# A minibinder against a group-specific protein from Bacillales

The binder covers a long helix of the target, the loop that follows it, and a neighboring patch of strand and helix. The target is a group-specific protein from Bacillales, possibly a single domain of it, and the binder is a 91-residue miniprotein that meets it with two helices.

Target sequence: MFDIKIDERKIEELFLKELRKRLDQIEQRKTFWDMKELCKQTSMSENTIKEKFFYDERFPKYKIGGKWYFPVLEAESFLLMWIKEQ

Starting binder: SNNDKKESKKLIKALTKMIVITEKQIVVAEKKYEKAFDAVIKAIDAGDSKKDKKKAKKKEKKHNKRFIRLEKLQAILELQKQFLALVLAAQ

In silico complex, binder last:
Amino acid sequence: MFDIKIDERKIEELFLKELRKRLDQIEQRKTFWDMKELCKQTSMSENTIKEKFFYDERFPKYKIGGKWYFPVLEAESFLLMWIKEQ
Amino acid sequence: SNNDKKESKKLIKALTKMIVITEKQIVVAEKKYEKAFDAVIKAIDAGDSKKDKKKAKKKEKKHNKRFIRLEKLQAILELQKQFLALVLAAQ
Repeated sequence: MFDIKIDERKIEELFLKELRKRLDQIEQRKTFWDMKELCKQTSMSENTIKEKFFYDERFPKYKIGGKWYFPVLEAESFLLMWIKEQ
Repeated sequence: SNNDKKESKKLIKALTKMIVITEKQIVVAEKKYEKAFDAVIKAIDAGDSKKDKKKAKKKEKKHNKRFIRLEKLQAILELQKQFLALVLAAQ
């Protein structure tokens, strides 16, 4: 069924497909999350976020025009640190 | 075969070189991202006038551009390393 040459070509094809998929998804990203997106990314409700970490002084949040926005890379970095403390 | 081993070694060398190049590109992209992030935050803090909001929007677009570039390079690096690991395991 398989030989080494067929397996390597198939693996390369799958990686190129996965790379294109990831690059396309990244192109659509914005550098800030709103609250709805934060809930989606963490799999938490807004109430849970407010109970757990929203008011932590280290959590990067910015209020712009009455709405909360969260810089993605900085929020991800905070969450990784915060989860290790729990 | 001997030819297959020679082609695999060439692929490994090429992947290793590409990984080093991508790592260097990430260092540069990280610096540019940090500058763009600081500029966005400064623009947000400047105020809410129509002129202030327009400036902040321009900084946000640049920040997003730097974010996308950095994320793409990191994804490329991750997959390059995964592919190299699979090629090495197949030897």

All structures and binding effects here are inferred by computation, and none has been measured. Each mutant is built on the running best and compared with it.

## Along the binder's second helix

Binder F83 rests on E12 and F15 of the target's long helix. What does F83→Y do? It is predicted to be beneficial and joins the running best. Tyrosine keeps both contacts and adds target I11, while binder F37 picks up target Y62. The slightly longer aromatic side chain probably covers more of this partly nonpolar surface.

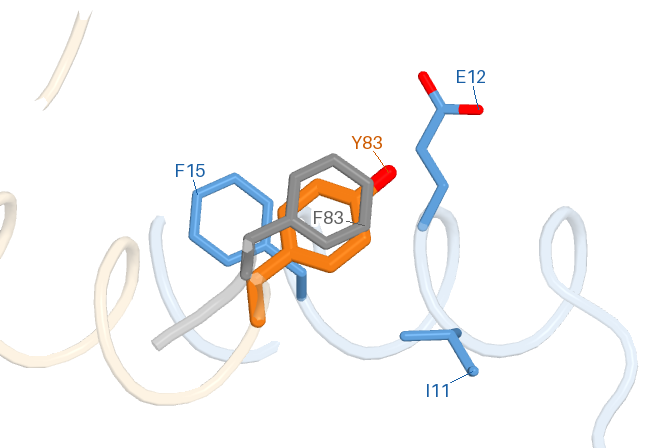
Binder F83→Y beside target I11, E12 and F15, with the old side chain gray, the new one orange and target residues blue. Each close-up shows one of several predicted models, with close polar atoms joined by dashes; the text goes by what most predictions agree on, which may be fewer bonds.

Binder N64 lies against target T31 and hydrogen-bonds to its backbone, while binder A90 touches target I6. How do N64→H and A90→N fare together? The mutant comes out ahead in the prediction, and both substitutions are carried forward. H64 stays on T31 but bonds to the backbone of target R29. N90 bonds to the backbone of I6 and touches target I11. Binder E60 gains a hydrogen bond to T31 as binder H63 loses one. Pairing with exposed loop backbone may help at either site, but this mutant cannot divide the credit.

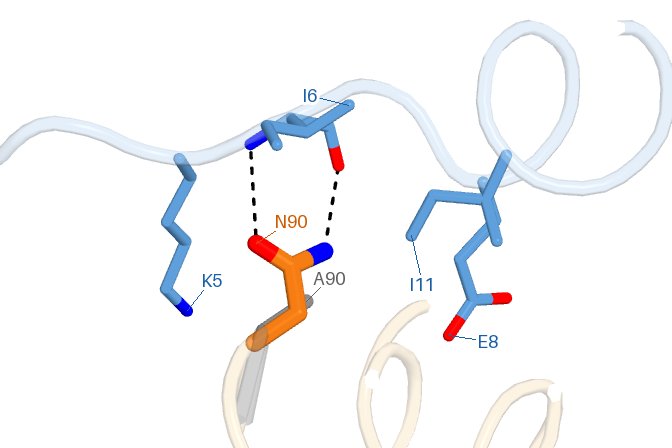
Binder A90→N near target K5, I6, E8 and I11.

Binder E71 touches target I26 and forms a salt bridge with R29, and binder Q80 touches target F15. What follows from E71→Y with Q80→E? The pair is predicted to impair binding severely. Y71 contacts target I26, R29 and L73 and hydrogen-bonds to R29 and E76, while E80 stays on F15. These contacts do not explain the loss, though the ring's bulk or the new charge beside F15 could be responsible.

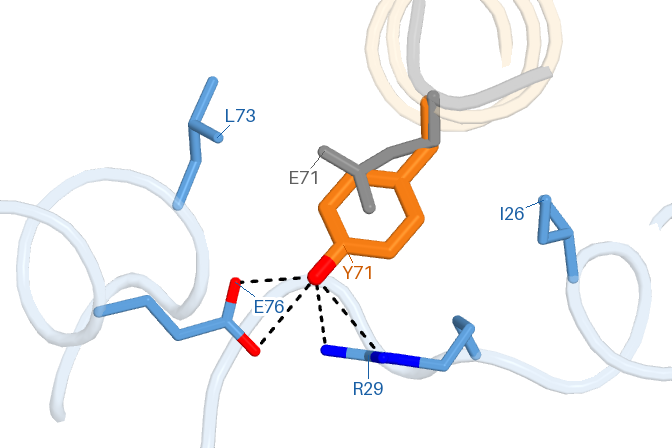
Binder E71→Y among target I26, R29, L73 and E76.

Binder K72 lies across target L23 and I26 and forms a salt bridge with E27, while binder L86 meets target I11. How does the complex respond to K72→L with L86→Y? It is predicted to be strongly destabilized. Both new side chains only graze the target, and the salt bridge disappears, along with the bond from binder H64 to R29. Lost charge pairing, a poorly fitting ring, or both may be at work.

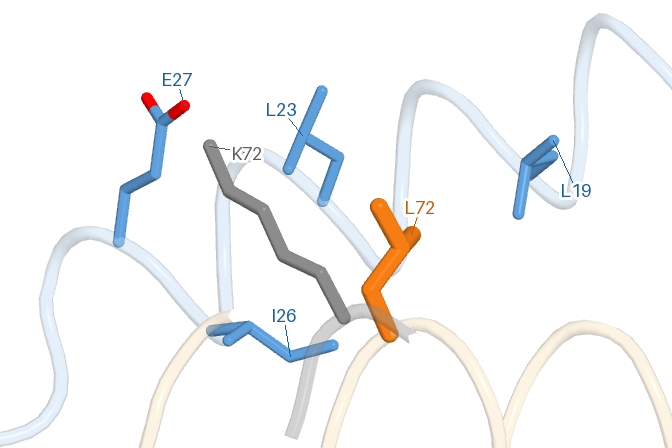
Binder K72→L facing target L19, L23, I26 and E27.

## The target's loop and its surroundings

Binder E60 hydrogen-bonds to target T31 and leans on F32. Does E60→Q change anything? It is predicted to be neutral and is not kept. Q60 makes no lasting contact, but binder H64 shifts its hydrogen bond from R29 to T31, which may compensate.

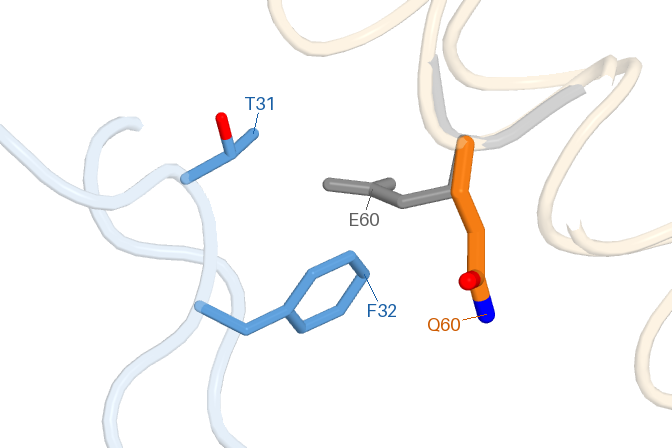
Binder E60→Q near target T31 and F32.

Binder I68 sits on target I26, while binder N90 bonds to the backbone of target I6 and touches I6 and I11. What comes of I68→A with N90→V? The mutant underperforms badly in silico. A68 hardly reaches I26, and V90 only brushes I11. Alanine offers less nonpolar surface and valine has no side-chain hydrogen-bonding group, so either could contribute.

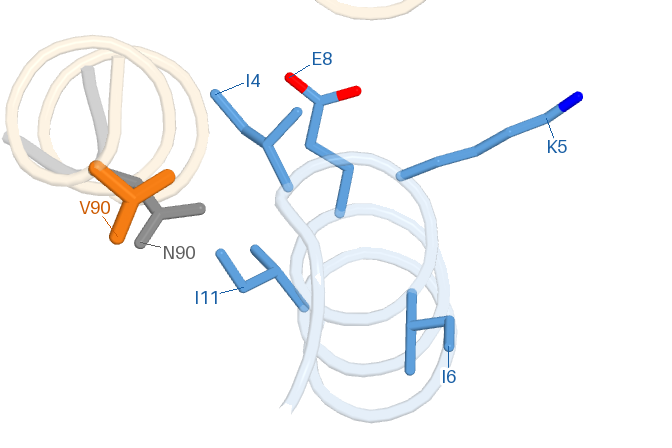
Binder N90→V near target I4, K5, I6, E8 and I11.

Binder Y33, on the first helix, lies against target L73 and E74 and hydrogen-bonds to E74. What happens when Y33→V accompanies I68→W, at the contact with target I26? The combination is predicted to be highly deleterious, and the binder can no longer be placed reliably. Valine lacks tyrosine's reach and hydroxyl, and tryptophan may crowd I26, but the two effects cannot be separated.

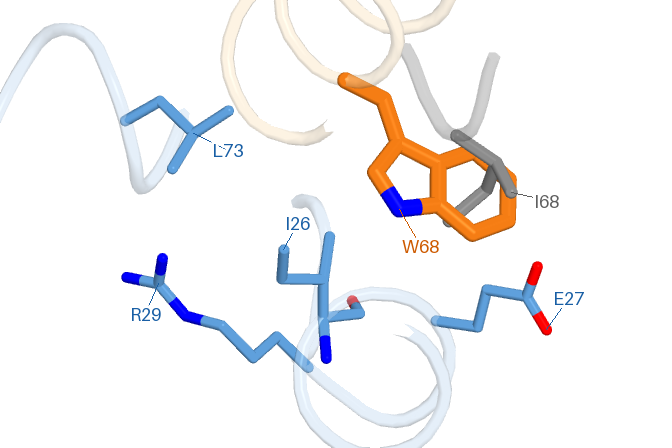
Binder I68→W near target I26, E27, R29 and L73.

Binder E71 still touches target I26 and pairs with R29. What is the effect of E71→L alone? It is predicted to stabilize the complex and enters the running best. Leucine gives up the salt bridge but nestles among target I26, R29 and L73, and binder F67 regains a contact with target K30. Nonpolar packing seems to be worth more here than the charge pair. Tyrosine reached the same residues in an unsuccessful double mutant, so touching them is no guarantee.

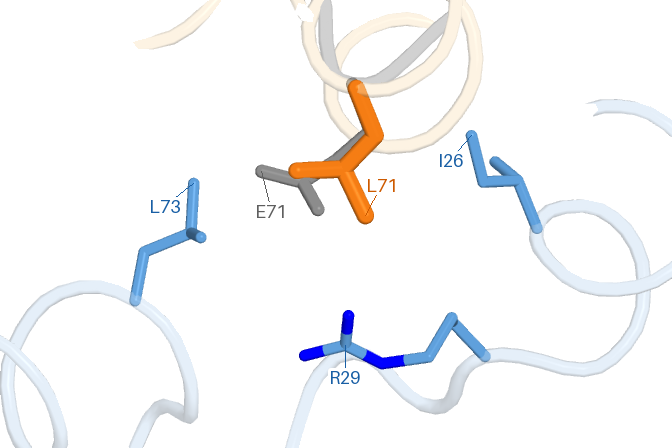
Binder E71→L among target I26, R29 and L73.

## Contacts made by the binder's first helix

Binder F37 contacts target Y62, P71 and E74. How does F37→M compare? It comes out behind in the prediction. Methionine keeps Y62 and P71 but trades E74 for target F32. A flat, rigid ring probably fits this patch better than a flexible chain.

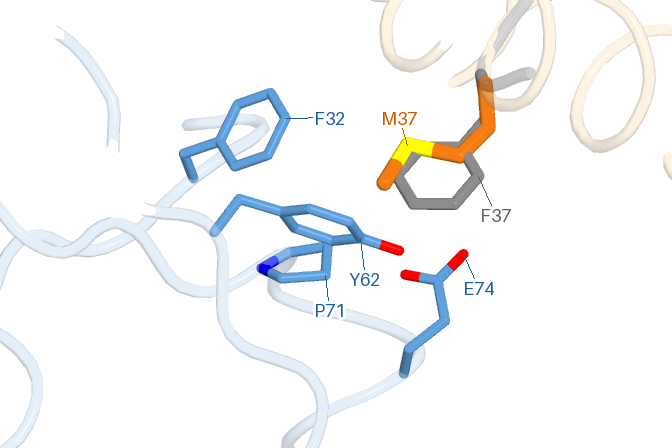
Binder F37→M among target F32, Y62, P71 and E74.

Binder I41 touches target Y62, and binder F67 spans target R29, K30, T31 and L73. What do I41→S and F67→V do together? They are predicted to impair binding greatly, leaving no dependable model of the complex. Both shrink a nonpolar side chain, so lost packing is a plausible cause at either site.

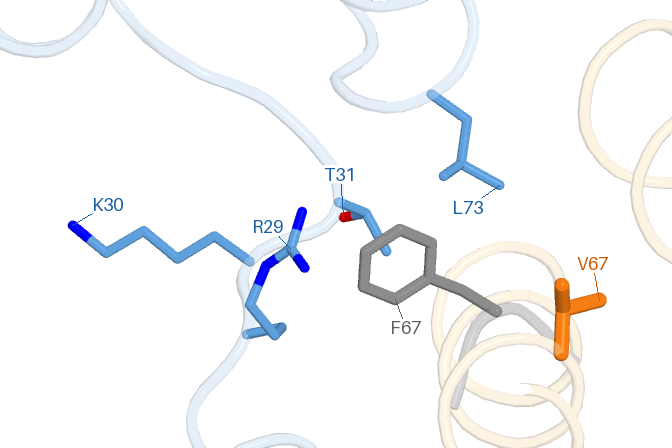
Binder F67→V near target R29, K30, T31 and L73, with the mutant laid onto the earlier design's pose.

Binder V40 rests on target F32. What is the result of V40→L? This modest change is predicted to be strongly deleterious, and the binding arrangement becomes uncertain. The space against F32 may be too tight for a longer side chain.

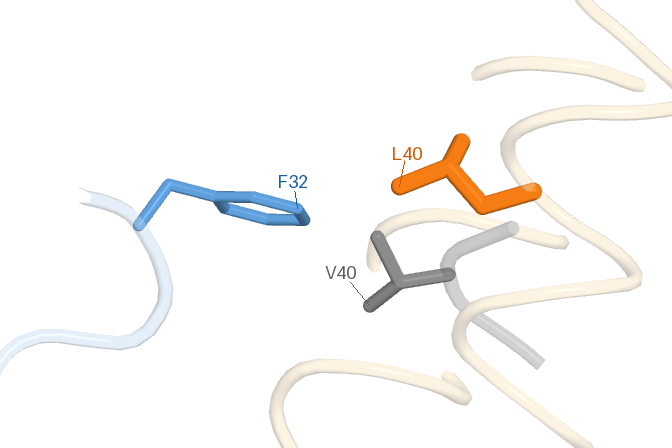
Binder V40→L beside target F32.

Binder L11 skims target E8, and binder N90 touches target I6 and bonds to its backbone. Where does L11→K with N90→M leave the design? It falls far behind in the prediction. K11 finds no stable partner, and M90 touches target I6 and I11 without the hydrogen bond. Despite some added packing elsewhere, the bonds from binder S8 to target E8 and from binder Y33 to target E74 also go. Losing these polar anchors may matter, though neither substitution can be singled out.

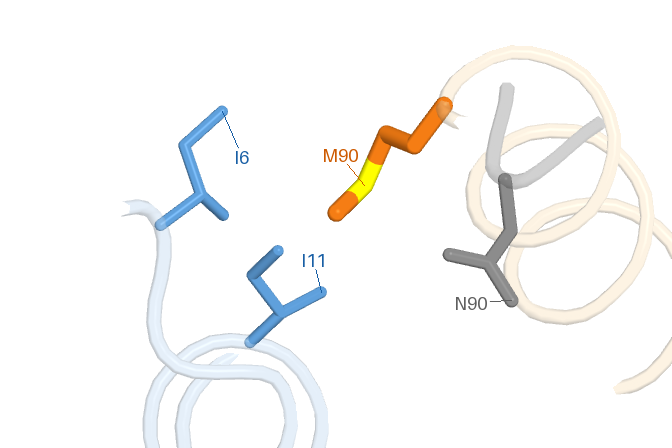
Binder N90→M beside target I6 and I11, with the old binder laid onto the new pose.

Binder I41 meets target Y62 on a strand. What about I41→L by itself? It performs about equally in silico, and isoleucine stays. Leucine keeps the contact, suggesting that this site accepts either shape of a similarly sized nonpolar residue.

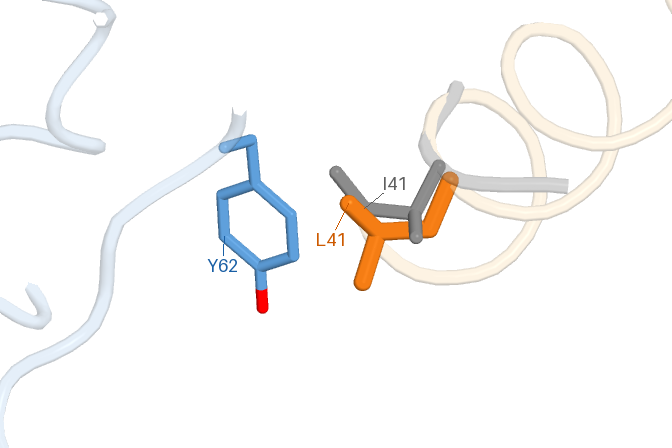
Binder I41→L beside target Y62.

## The face of the target's long helix

Binder A75 only just reaches target R22 and I26, while binder L86 touches target I11. How does A75→F with L86→K turn out? The pair is predicted to destabilize the complex markedly. F75 contacts target L19, R22, L23 and I26, but K86 makes no consistent contact, binder L79 loses R22, and binder N90 loses its packing on I6. The ring may displace its neighbors, or lysine may be a poor partner for I11.

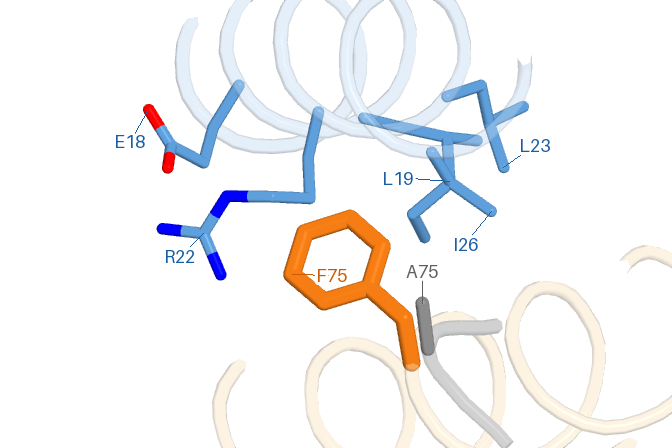
Binder A75→F facing target E18, L19, R22, L23 and I26.

Binder K72 lies along target L23, I26 and E27, forming a salt bridge with E27. What does K72→R bring? The prediction is essentially unchanged, and lysine is retained. Arginine packs only against L23 but preserves the salt bridge, so positive charge may matter more than the exact packing.

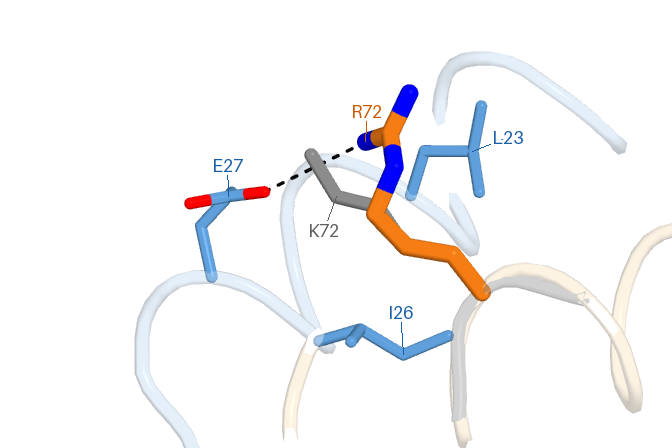
Binder K72→R facing target L23, I26 and E27.

Binder E78 forms a salt bridge with target R22, and binder L79 sits among target F15, E18, L19 and R22. What is the outcome of E78→Q with L79→R? The mutant underperforms by a wide margin in silico, with no trustworthy placement on the target. Together the substitutions remove R22's charge partner and put a positive charge into a partly nonpolar site beside it, and either could be costly.

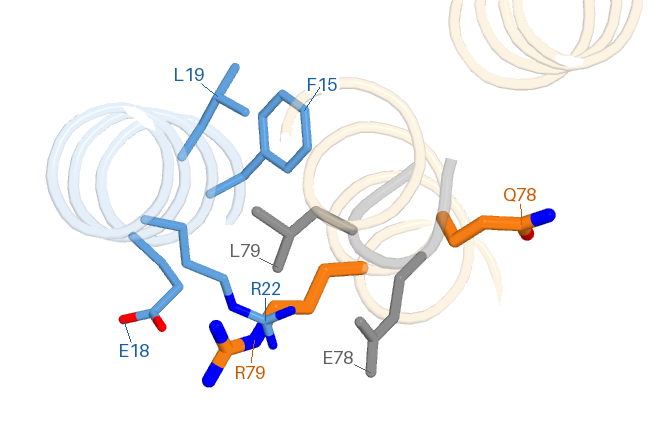
Binder L79→R and E78→Q near target F15, E18, L19 and R22, with the mutant laid onto the earlier design's pose.

## Around the ends of the target's long helix

Binder H64 bonds to the backbone of target R29 and rests on T31. What happens on restoring the starting residue with H64→N? The reversal is predicted to be very deleterious. Asparagine makes only glancing contact with R29 and T31, and binder E60 loses its bond to T31. Histidine therefore matters in this background, probably because its ring supplies both packing and a hydrogen bond.

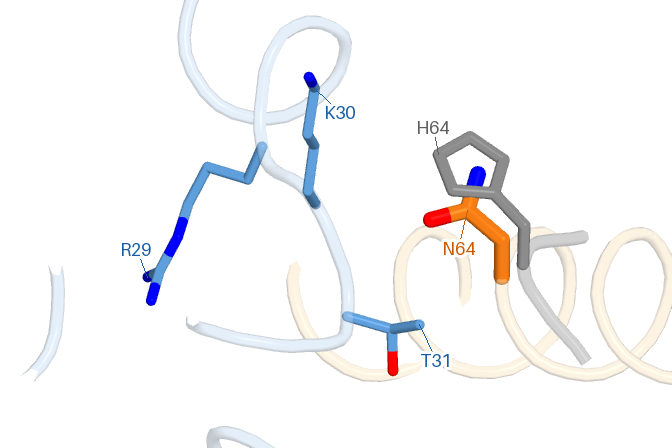
Binder H64→N near target R29, K30 and T31.

Binder I68 touches target I26 and E27. How does I68→E perform? It is predicted to impair binding sharply, and no convincing complex emerges. A carboxylate likely suits neither nonpolar I26 nor acidic E27. Together with the alanine and tryptophan double mutants, this is consistent with a preference for a medium-sized nonpolar residue.

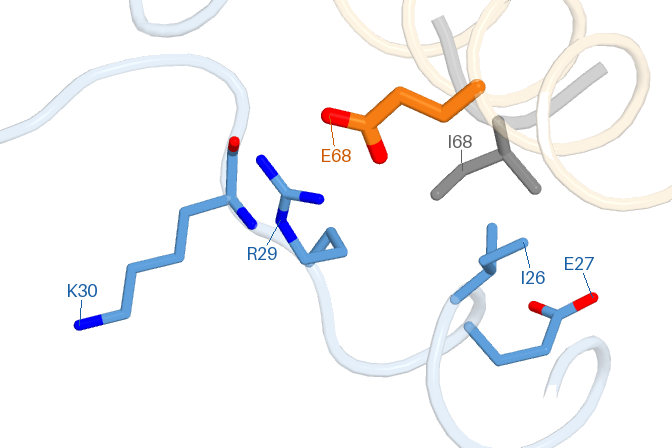
Binder I68→E near target I26, E27, R29 and K30, with the mutant laid onto the earlier design's pose.

Binder S8 hydrogen-bonds to target E8. What does S8→H do? Its predicted effect is neutral, so serine remains. Histidine keeps the bond, and both it and binder L11 pack against E8, but extra contact at this edge apparently adds little.

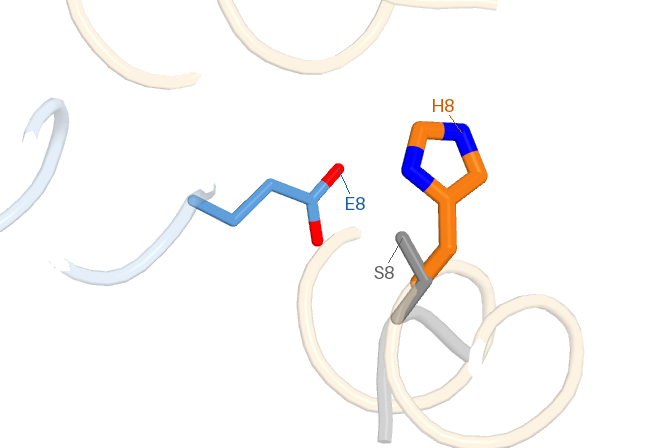
Binder S8→H beside target E8.

## The whole interface

The best design carries N64→H, E71→L, F83→Y and A90→N. It comes out far ahead of the starting binder in the prediction, and its interface is modelled with confidence.

Final binder: SNNDKKESKKLIKALTKMIVITEKQIVVAEKKYEKAFDAVIKAIDAGDSKKDKKKAKKKEKKHHKRFIRLLKLQAILELQKQYLALVLANQ

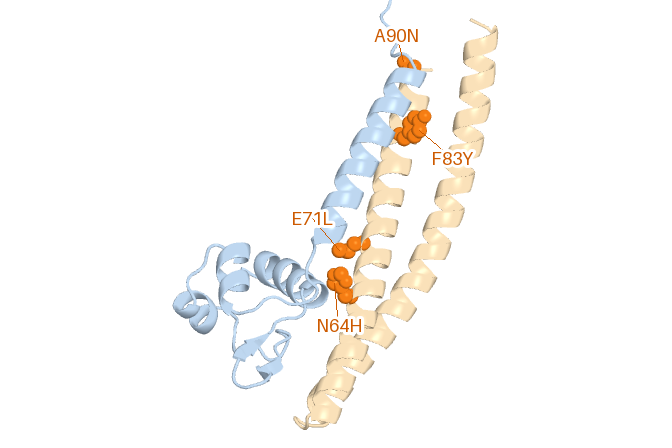
The final complex, with the target pale blue, the binder pale orange and side chains that differ from the start as orange spheres.

Along the target's long helix, the predictions favor medium-sized nonpolar residues at binder positions 68 and 71, around target I26, and tyrosine at 83, over target I11, E12 and F15. At binder 72, lysine or arginine can pair with target E27. Binder E78, L79 and L86 also look worth keeping, although they were changed only in double mutants.

At the target's loop, the predictions favor histidine at binder 64 and valine at 40, against target F32. On the neighboring patch they prefer phenylalanine at binder 37 and accept isoleucine or leucine at 41. Support for binder Y33, F67 and N90 rests on their contacts and on paired substitutions, while binder positions 8 and 60 tolerate the polar alternatives tried.

The predictions argue against an acidic residue at binder 68, leucine at 40, methionine at 37 and asparagine at 64. They also discourage adding bulk merely to gain contacts, since several larger side chains touch more of the target without any predicted benefit.